Engineer: The target is the putative HTH-type transcriptional regulator ybaQ from Gammaproteobacteria: MTRIRTRKPAHPGVVFKADVLDPLGLSVTAAAKAMGVSRKHLSLFVNGHASCSKDLALRIAKASGTSVASWLTMQSRYDVWEAEHSDNSRFASVQSLVEVAHV

The starting binder is a nanobody of 120 residues: QVQLQESGGGLVQAGGSLRLSCAASGSNLRILAAGWYRQAPGKQRELVAHSIGSHYTDYADSVKGRFTISRDNAKNTVYLQMNSLKPEDTAVYYCNAQIFTERLGLRDYWGQGTQVTVSS

Here is the predicted structure of the unmutated complex.
């Protein structure tokens, strides 16, 4: 497996605000109305506090002329980075299945 | 009327480099997203690289670490820097972009393509 540089990827909501909403001069309120989502949910998303679901990715892709895959990939990359750089001590008791099978 | 025009293709030896350019013509336009696709003879067109704004880029696995998409907003131009070229990179390369203008809103545009040929 290739070694990967450990820069934290941008949250898809932060990208959406910085690269879609802000350049178009759209408020979160106006975007939420156009996209048919609650203002509260979209606000959490653009501030990096809610994940990009399949439903949200479809709405963003339609509204911005971008691909669904882009938004889901951003979310996936963000989640992988967090998983690799988070405190995982609560998983310390998880056993290797390979070692279990060799007992 | 917005049009995309690619340039920078040509013949290059394996291990060499090329920089493709994709210029958007028109006034008062903004490129929101852009990408490079390629199509080799007898194959489907495939995504090579794409970006959304200035904060998100993504690449096909086969070109990661070798190709870099970038843009110059002052020139309304998108670039693909292609390094360490291989014969399997031989294809027609197409530029695609989502461009906003006040007259037409957000629209999708394609260039005509530019040939890249990598000799072994």
């Amino acid at each position: 497996m290739t070694r990967i540089r450990t820069r934290k990827p941008a949250h898809p909501g932060v990208v959406f605000k910085a690269d879609v909403l802000d350049p178009l001069g759209l408020s979160v309120t106006a975007a939420a109305k156009a996209m048919g989502v609650s203002r509260k949910h979209l606000s959490l998303f653009v501030n990096g506090h809610a994940s990009c679901s399949k439903d949200l990715a479809l709405r963003i892709a339609k509204a911005s002329g971008t691909s669904v895959a882009s938004w889901l990939t951003m979310q996936s990359r963000y989640d992988v980075w967090e998983a690799e750089h988070s405190d995982n001590s609560r998983f310390a008791s998880v056993q290797s299945l390979v070692e279990v099978a060799h007992v | 009327q917005v049009q995309l025009q690619e340039s920078g293709g040509g013949l290059v030896q394996a291990g060499g480099s090329l920089r493709l350019s994709c210029a958007a013509s028109g006034s008062n336009l903004r490129i929101l997203a852009a990408g490079w696709y390629r199509q080799a003879p007898g194959k489907q067109r495939e995504l090579v690289a794409h970006s959304i704004g200035s904060h998100y880029t993504d690449y096909a696995d086969s070109v990661k670490g070798r190709f870099t998409i970038s843009r110059d907003n002052a020139k309304n131009t998108v670039y693909l820097q292609m390094n360490s070229l291989k014969p399997e990179d031989t294809a027609v390369y197409y530029c695609n972009a989502q461009i906003f203008t006040e007259r037409l809103g957000l629209r999708d545009y394609w260039g005509q393509g530019t040939q890249v040929t990598v000799s072994s």

Where do they meet?

Analyst: On a mostly helical site that includes target Asp19, Val20, Pro23 and Leu24, and a stretch from Ser64 to Arg77. All three of the nanobody's binding loops, CDR1 to CDR3, take part. Numbering is sequential along each chain and follows no antibody scheme. The structures and the effects of changes all come from computation, with no experiment behind them.

Engineer: The starting design is our reference. Its Phe100, in CDR3, rests against target Leu24. Does changing phenylalanine 100 to glutamine improve binding?

Analyst: No, it is predicted to be roughly neutral, so the reference stays. Glutamine still meets Leu24, though binder Ile52 loses contact with target Met74. An aromatic ring seems unnecessary for simply reaching Leu24.

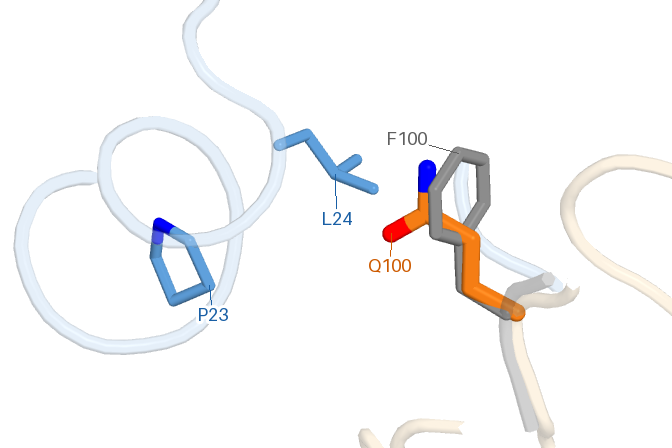
Phenylalanine 100 (gray) to glutamine (orange), with target Pro23 and Leu24 in blue. Dashes in these pictures mark polar contacts in a single prediction; only those that persist from model to model count as bonds in the text.

Engineer: Gln98, also in CDR3, lies against target Gly65. How would binding shift with glutamine 98 to glutamate?

Analyst: It is predicted to weaken, and the variant has no reliable pose. Glutamate is similar in size but negatively charged, which may be costly against the backbone of a glycine, where no side chain can balance it.

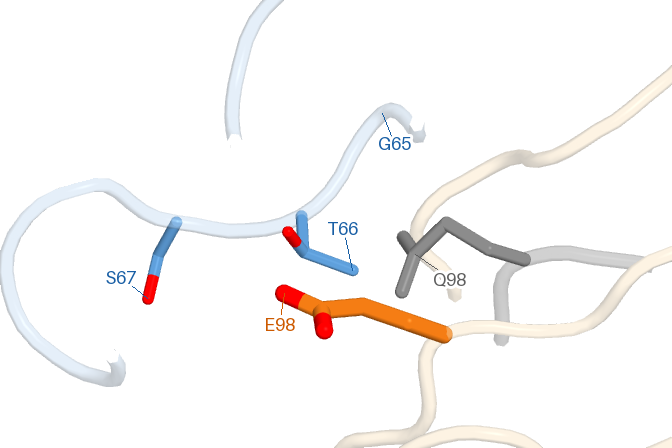
Glutamine 98 to glutamate, near target Gly65, Thr66 and Ser67.

Engineer: His55 in CDR2 presses against target Asp19, with backbone and side-chain hydrogen bonds. Is the histidine 55 to serine variant worse at binding than the reference?

Analyst: Yes, it is predicted to be worse. Its placement is uncertain, but serine is probably too short to reproduce the ring's combination of packing and hydrogen bonding.

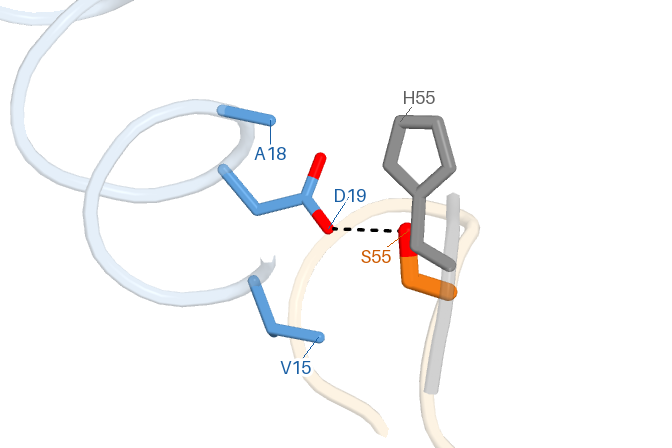
Histidine 55 to serine, beside target Val15, Ala18 and Asp19.

Engineer: Back at the binder's contact with target Leu24, how would phenylalanine 100 to leucine change the interaction?

Analyst: The prediction is that it wouldn't, and the change is not kept. Leucine holds the Leu24 contact, while binder Ile52 again parts from target Met74. A smaller hydrophobic side chain apparently serves about as well as phenylalanine.

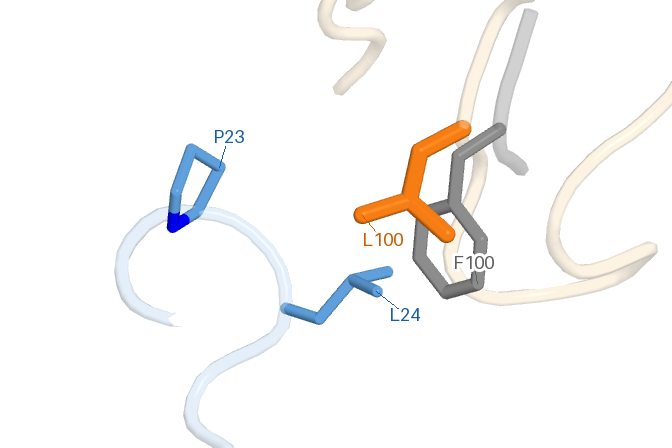
Phenylalanine 100 to leucine, with target Pro23 and Leu24.

Engineer: Does changing binder histidine 55 to aspartate, where the ring hydrogen-bonds to target Asp19, improve binding?

Analyst: No, it makes predicted binding worse, and no dependable pose emerges. Neighbouring carboxylates may repel, but uncharged serine also does worse, so losing the histidine could be explanation enough.

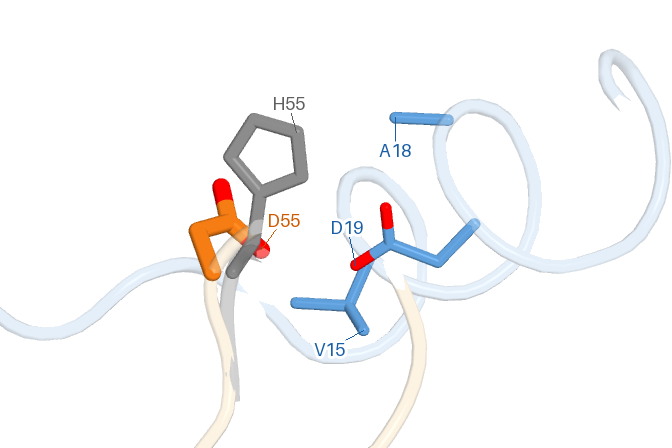
Histidine 55 to aspartate, overlaid on the reference pose, with target Val15, Ala18 and Asp19.

Engineer: Leu106 in CDR3 touches target Ser64. How would binding shift if the binder took on leucine 106 to methionine?

Analyst: It is expected to weaken. The new contacts can't be assigned with confidence. Both residues are hydrophobic, so the loss may reflect trading a compact, branched shape for a longer, more flexible one.

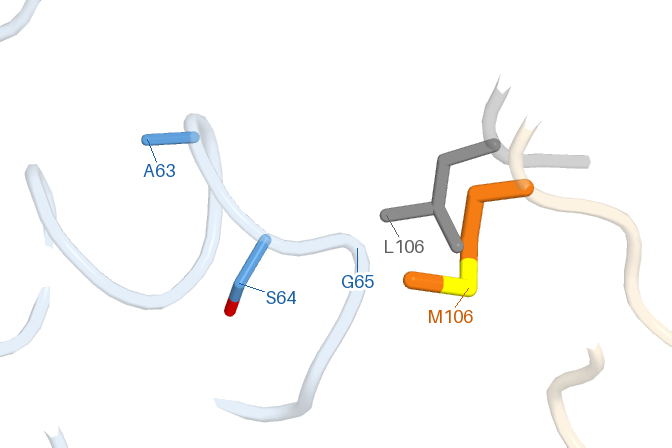
Leucine 106 to methionine, near target Ala63, Ser64 and Gly65.

Engineer: Ile52 in CDR2 nestles against target Thr66, Trp71 and Met74. Is the isoleucine 52 to leucine variant a poorer binder than the reference?

Analyst: Yes, it is computed to be poorer, with no trustworthy pose. Leucine has the same volume but branches one carbon farther out, which suggests that this patch is sensitive to shape.

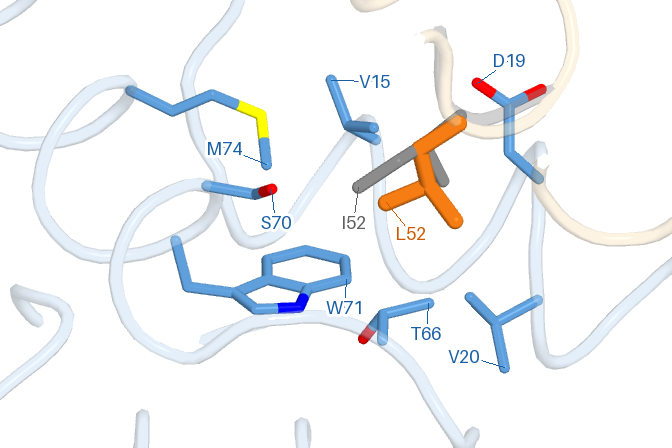
Isoleucine 52 to leucine, among target residues including Thr66, Trp71 and Met74.

Engineer: How would histidine 55 to lysine, again replacing the binder's partner for target Asp19, change the interaction?

Analyst: It would weaken it, according to the prediction, and the pose is unresolved. Lysine could in principle pair with aspartate, but opposite charge appears to be no substitute for histidine's flat ring and hydrogen-bond geometry.

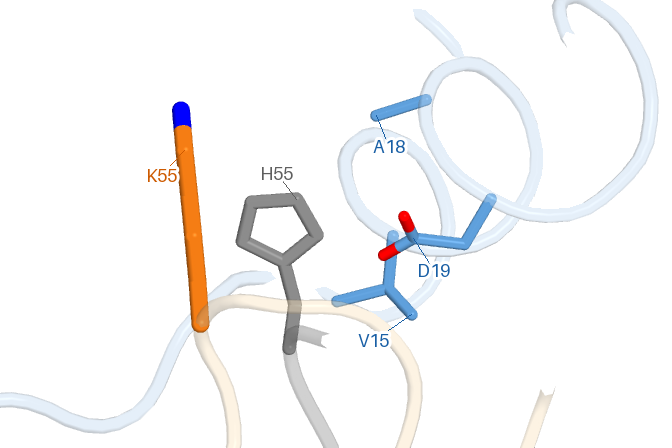
Histidine 55 to lysine, beside target Val15, Ala18 and Asp19.

Engineer: Next door in CDR2, Ser54 makes a backbone hydrogen bond to target Asp19. Does serine 54 to glycine improve binding?

Analyst: No, the computed effect is roughly neutral, and the starting design remains the reference. Glycine keeps that bond, presumably because it needs no side chain.

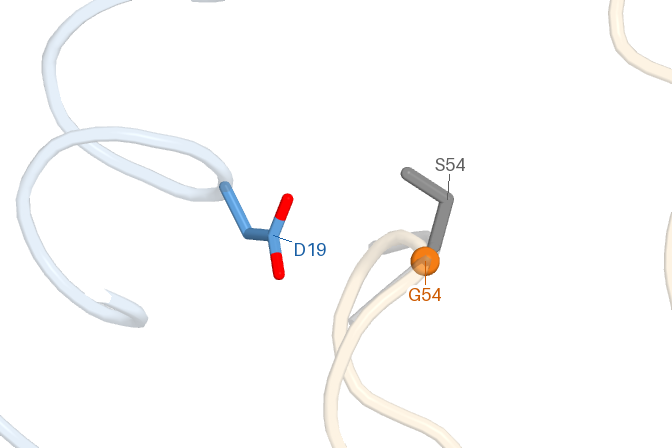
Serine 54 to glycine, with target Asp19.

Engineer: How would binding shift with phenylalanine 100 to tyrosine, which adds a hydroxyl to the binder ring lying on target Leu24?

Analyst: It is predicted to strengthen, and this variant becomes the reference. Tyrosine sits on Leu24 as phenylalanine does, with no new hydrogen bond to the target, so its contacts don't explain the gain.

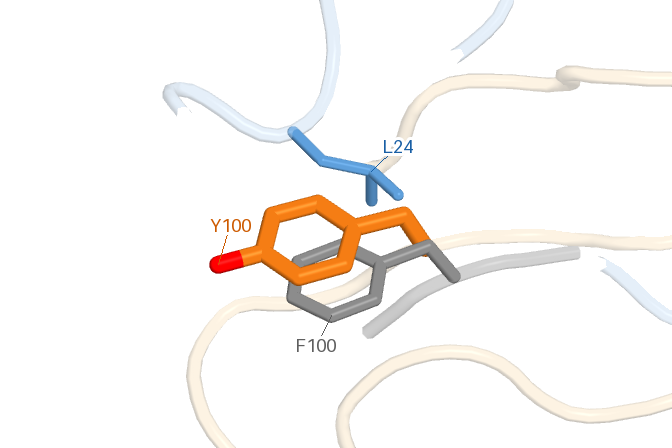
Phenylalanine 100 to tyrosine, with target Leu24.

Engineer: The next step changes that new Leu24 partner, tyrosine 100 to tryptophan. Is this variant worse at binding than the reference?

Analyst: Yes, far worse in the prediction, so Tyr100 stays. The variant can't be placed reliably. Since glutamine, leucine, phenylalanine and tyrosine are all accommodated, the broad double ring may exceed the available room.

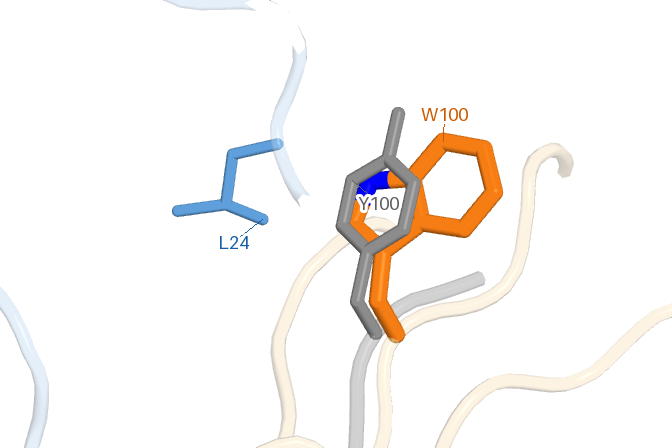
Tyrosine 100 to tryptophan, with target Leu24.

Engineer: In this reference, binder Ser54 only grazes target Asp19. How would serine 54 to histidine change the interaction?

Analyst: Its predicted strength likely wouldn't change, so serine stays. Histidine makes a backbone hydrogen bond to Asp19, while binder Tyr56 loses a contact with target Thr73. The ring itself seems to add little.

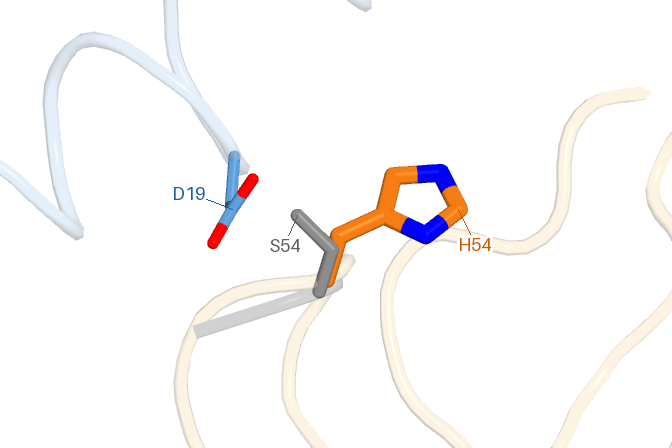
Serine 54 to histidine, with target Asp19.

Engineer: Arg30 in CDR1 leans on target Pro23. Does arginine 30 to asparagine improve binding?

Analyst: No, it is modelled as roughly neutral and isn't carried forward. The shorter asparagine hardly reaches Pro23, which suggests that arginine's charge and contact contribute little.

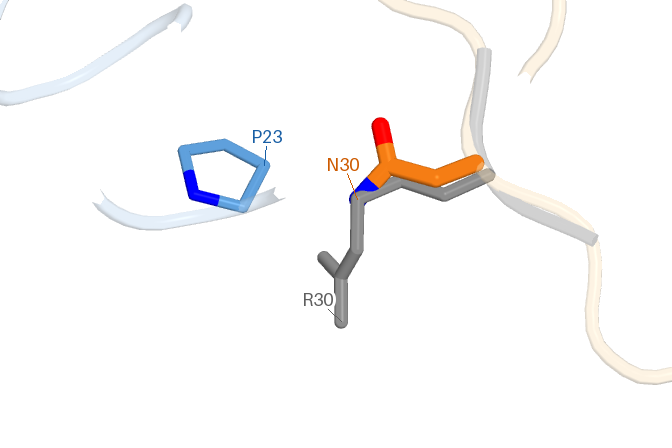
Arginine 30 to asparagine, with target Pro23.

Engineer: How would binding shift if the binder took on isoleucine 52 to threonine, at its contact with target Thr66, Trp71 and Met74?

Analyst: It is expected to weaken sharply, and there is no credible pose to inspect. Threonine branches as isoleucine does but is smaller and polar, probably a poor match for nonpolar tryptophan and methionine surfaces.

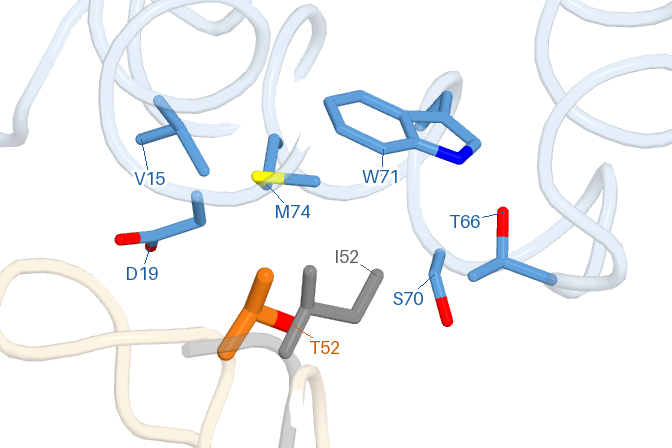
Isoleucine 52 to threonine, among target residues including Thr66, Trp71 and Met74.

Engineer: Returning to the binder serine that just brushes target Asp19, is the serine 54 to threonine variant worse at binding than the reference?

Analyst: No, it is predicted to be about equivalent, and the reference is unchanged. Threonine forms a backbone hydrogen bond to Asp19, as glycine and histidine do. That fits a position whose main chain matters more than its side chain.

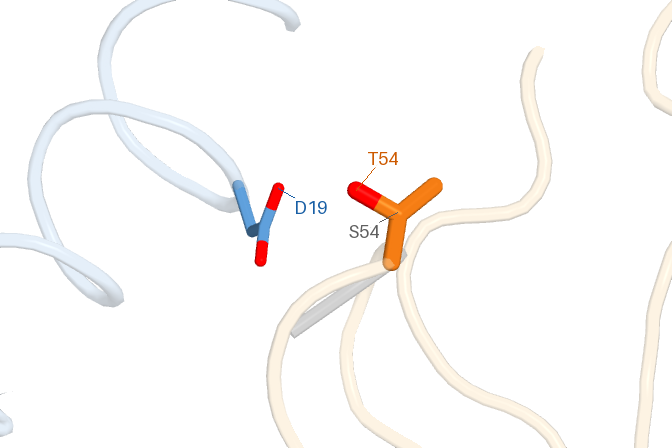
Serine 54 to threonine, with target Asp19.

Engineer: In the reference, Leu32 of CDR1 contacts target Val20 and Leu24. How would leucine 32 to tyrosine change the interaction?

Analyst: It would greatly weaken predicted binding, so leucine stays. The new arrangement is uncertain, but a long, rigid side chain with a polar tip may crowd this hydrophobic spot.

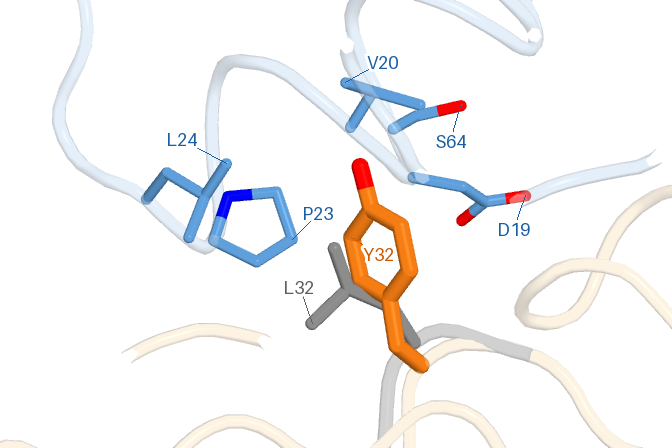
Leucine 32 to tyrosine, among target residues including Val20, Pro23 and Leu24.

Engineer: Binder Arg30 still rests on target Pro23. Does arginine 30 to tyrosine improve binding?

Analyst: Yes, the predicted gain is large, and this variant becomes the reference. Tyrosine lies against target Asp19, Pro23 and Leu24 and hydrogen-bonds to the backbone of Asp19. Its ring probably suits the nonpolar proline and leucine surfaces while its hydroxyl anchors it, a combination that neither arginine nor asparagine provides here.

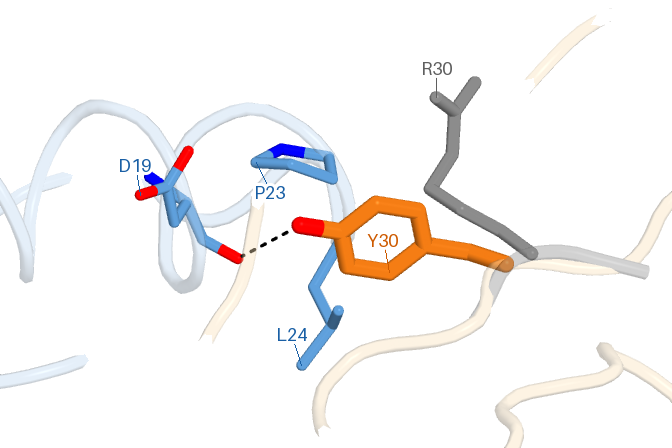
Arginine 30 to tyrosine, with target Asp19, Pro23 and Leu24.

Engineer: Which design comes out best overall?

Analyst: The one carrying phenylalanine 100 to tyrosine and arginine 30 to tyrosine. It is predicted to bind far better than the start, with moderate confidence in the modelled interface. Its sequence is: QVQLQESGGGLVQAGGSLRLSCAASGSNLYILAAGWYRQAPGKQRELVAHSIGSHYTDYADSVKGRFTISRDNAKNTVYLQMNSLKPEDTAVYYCNAQIYTERLGLRDYWGQGTQVTVSS

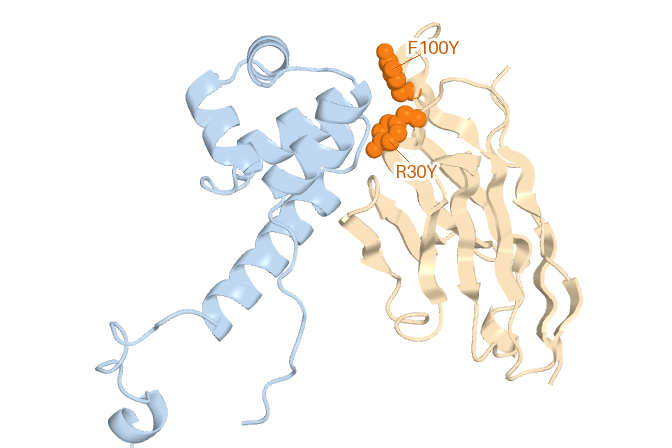
The final complex, with the target pale blue, the binder pale orange, and binder Tyr30 and Tyr100 as orange spheres.

Engineer: What does this target want from a binder?

Analyst: The predictions favor tyrosine at binder position 30, covering target Asp19, Pro23 and Leu24, and another at 100, against Leu24. They favor keeping histidine at 55 to hydrogen-bond with target Asp19, isoleucine at 52 against target Thr66, Trp71 and Met74, and leucines at 32 and 106, beside target Val20 and Ser64 respectively. Binder position 54 tolerates every side chain tried.

In the final model, binder Tyr56 also covers target Ser70, Thr73 and Met74, while binder Thr57 and Asp58 hold target Arg77 by a backbone hydrogen bond and a salt bridge, though no step tests those positions.

The predictions argue most strongly against bulky tyrosine at binder position 32, tryptophan at 100 and small, polar threonine at 52. They also disfavor glutamate at 98 and serine, aspartate or lysine at 55. Even the conservative changes at 52 and 106 lower predicted binding, so shape seems to matter there as well as hydrophobicity.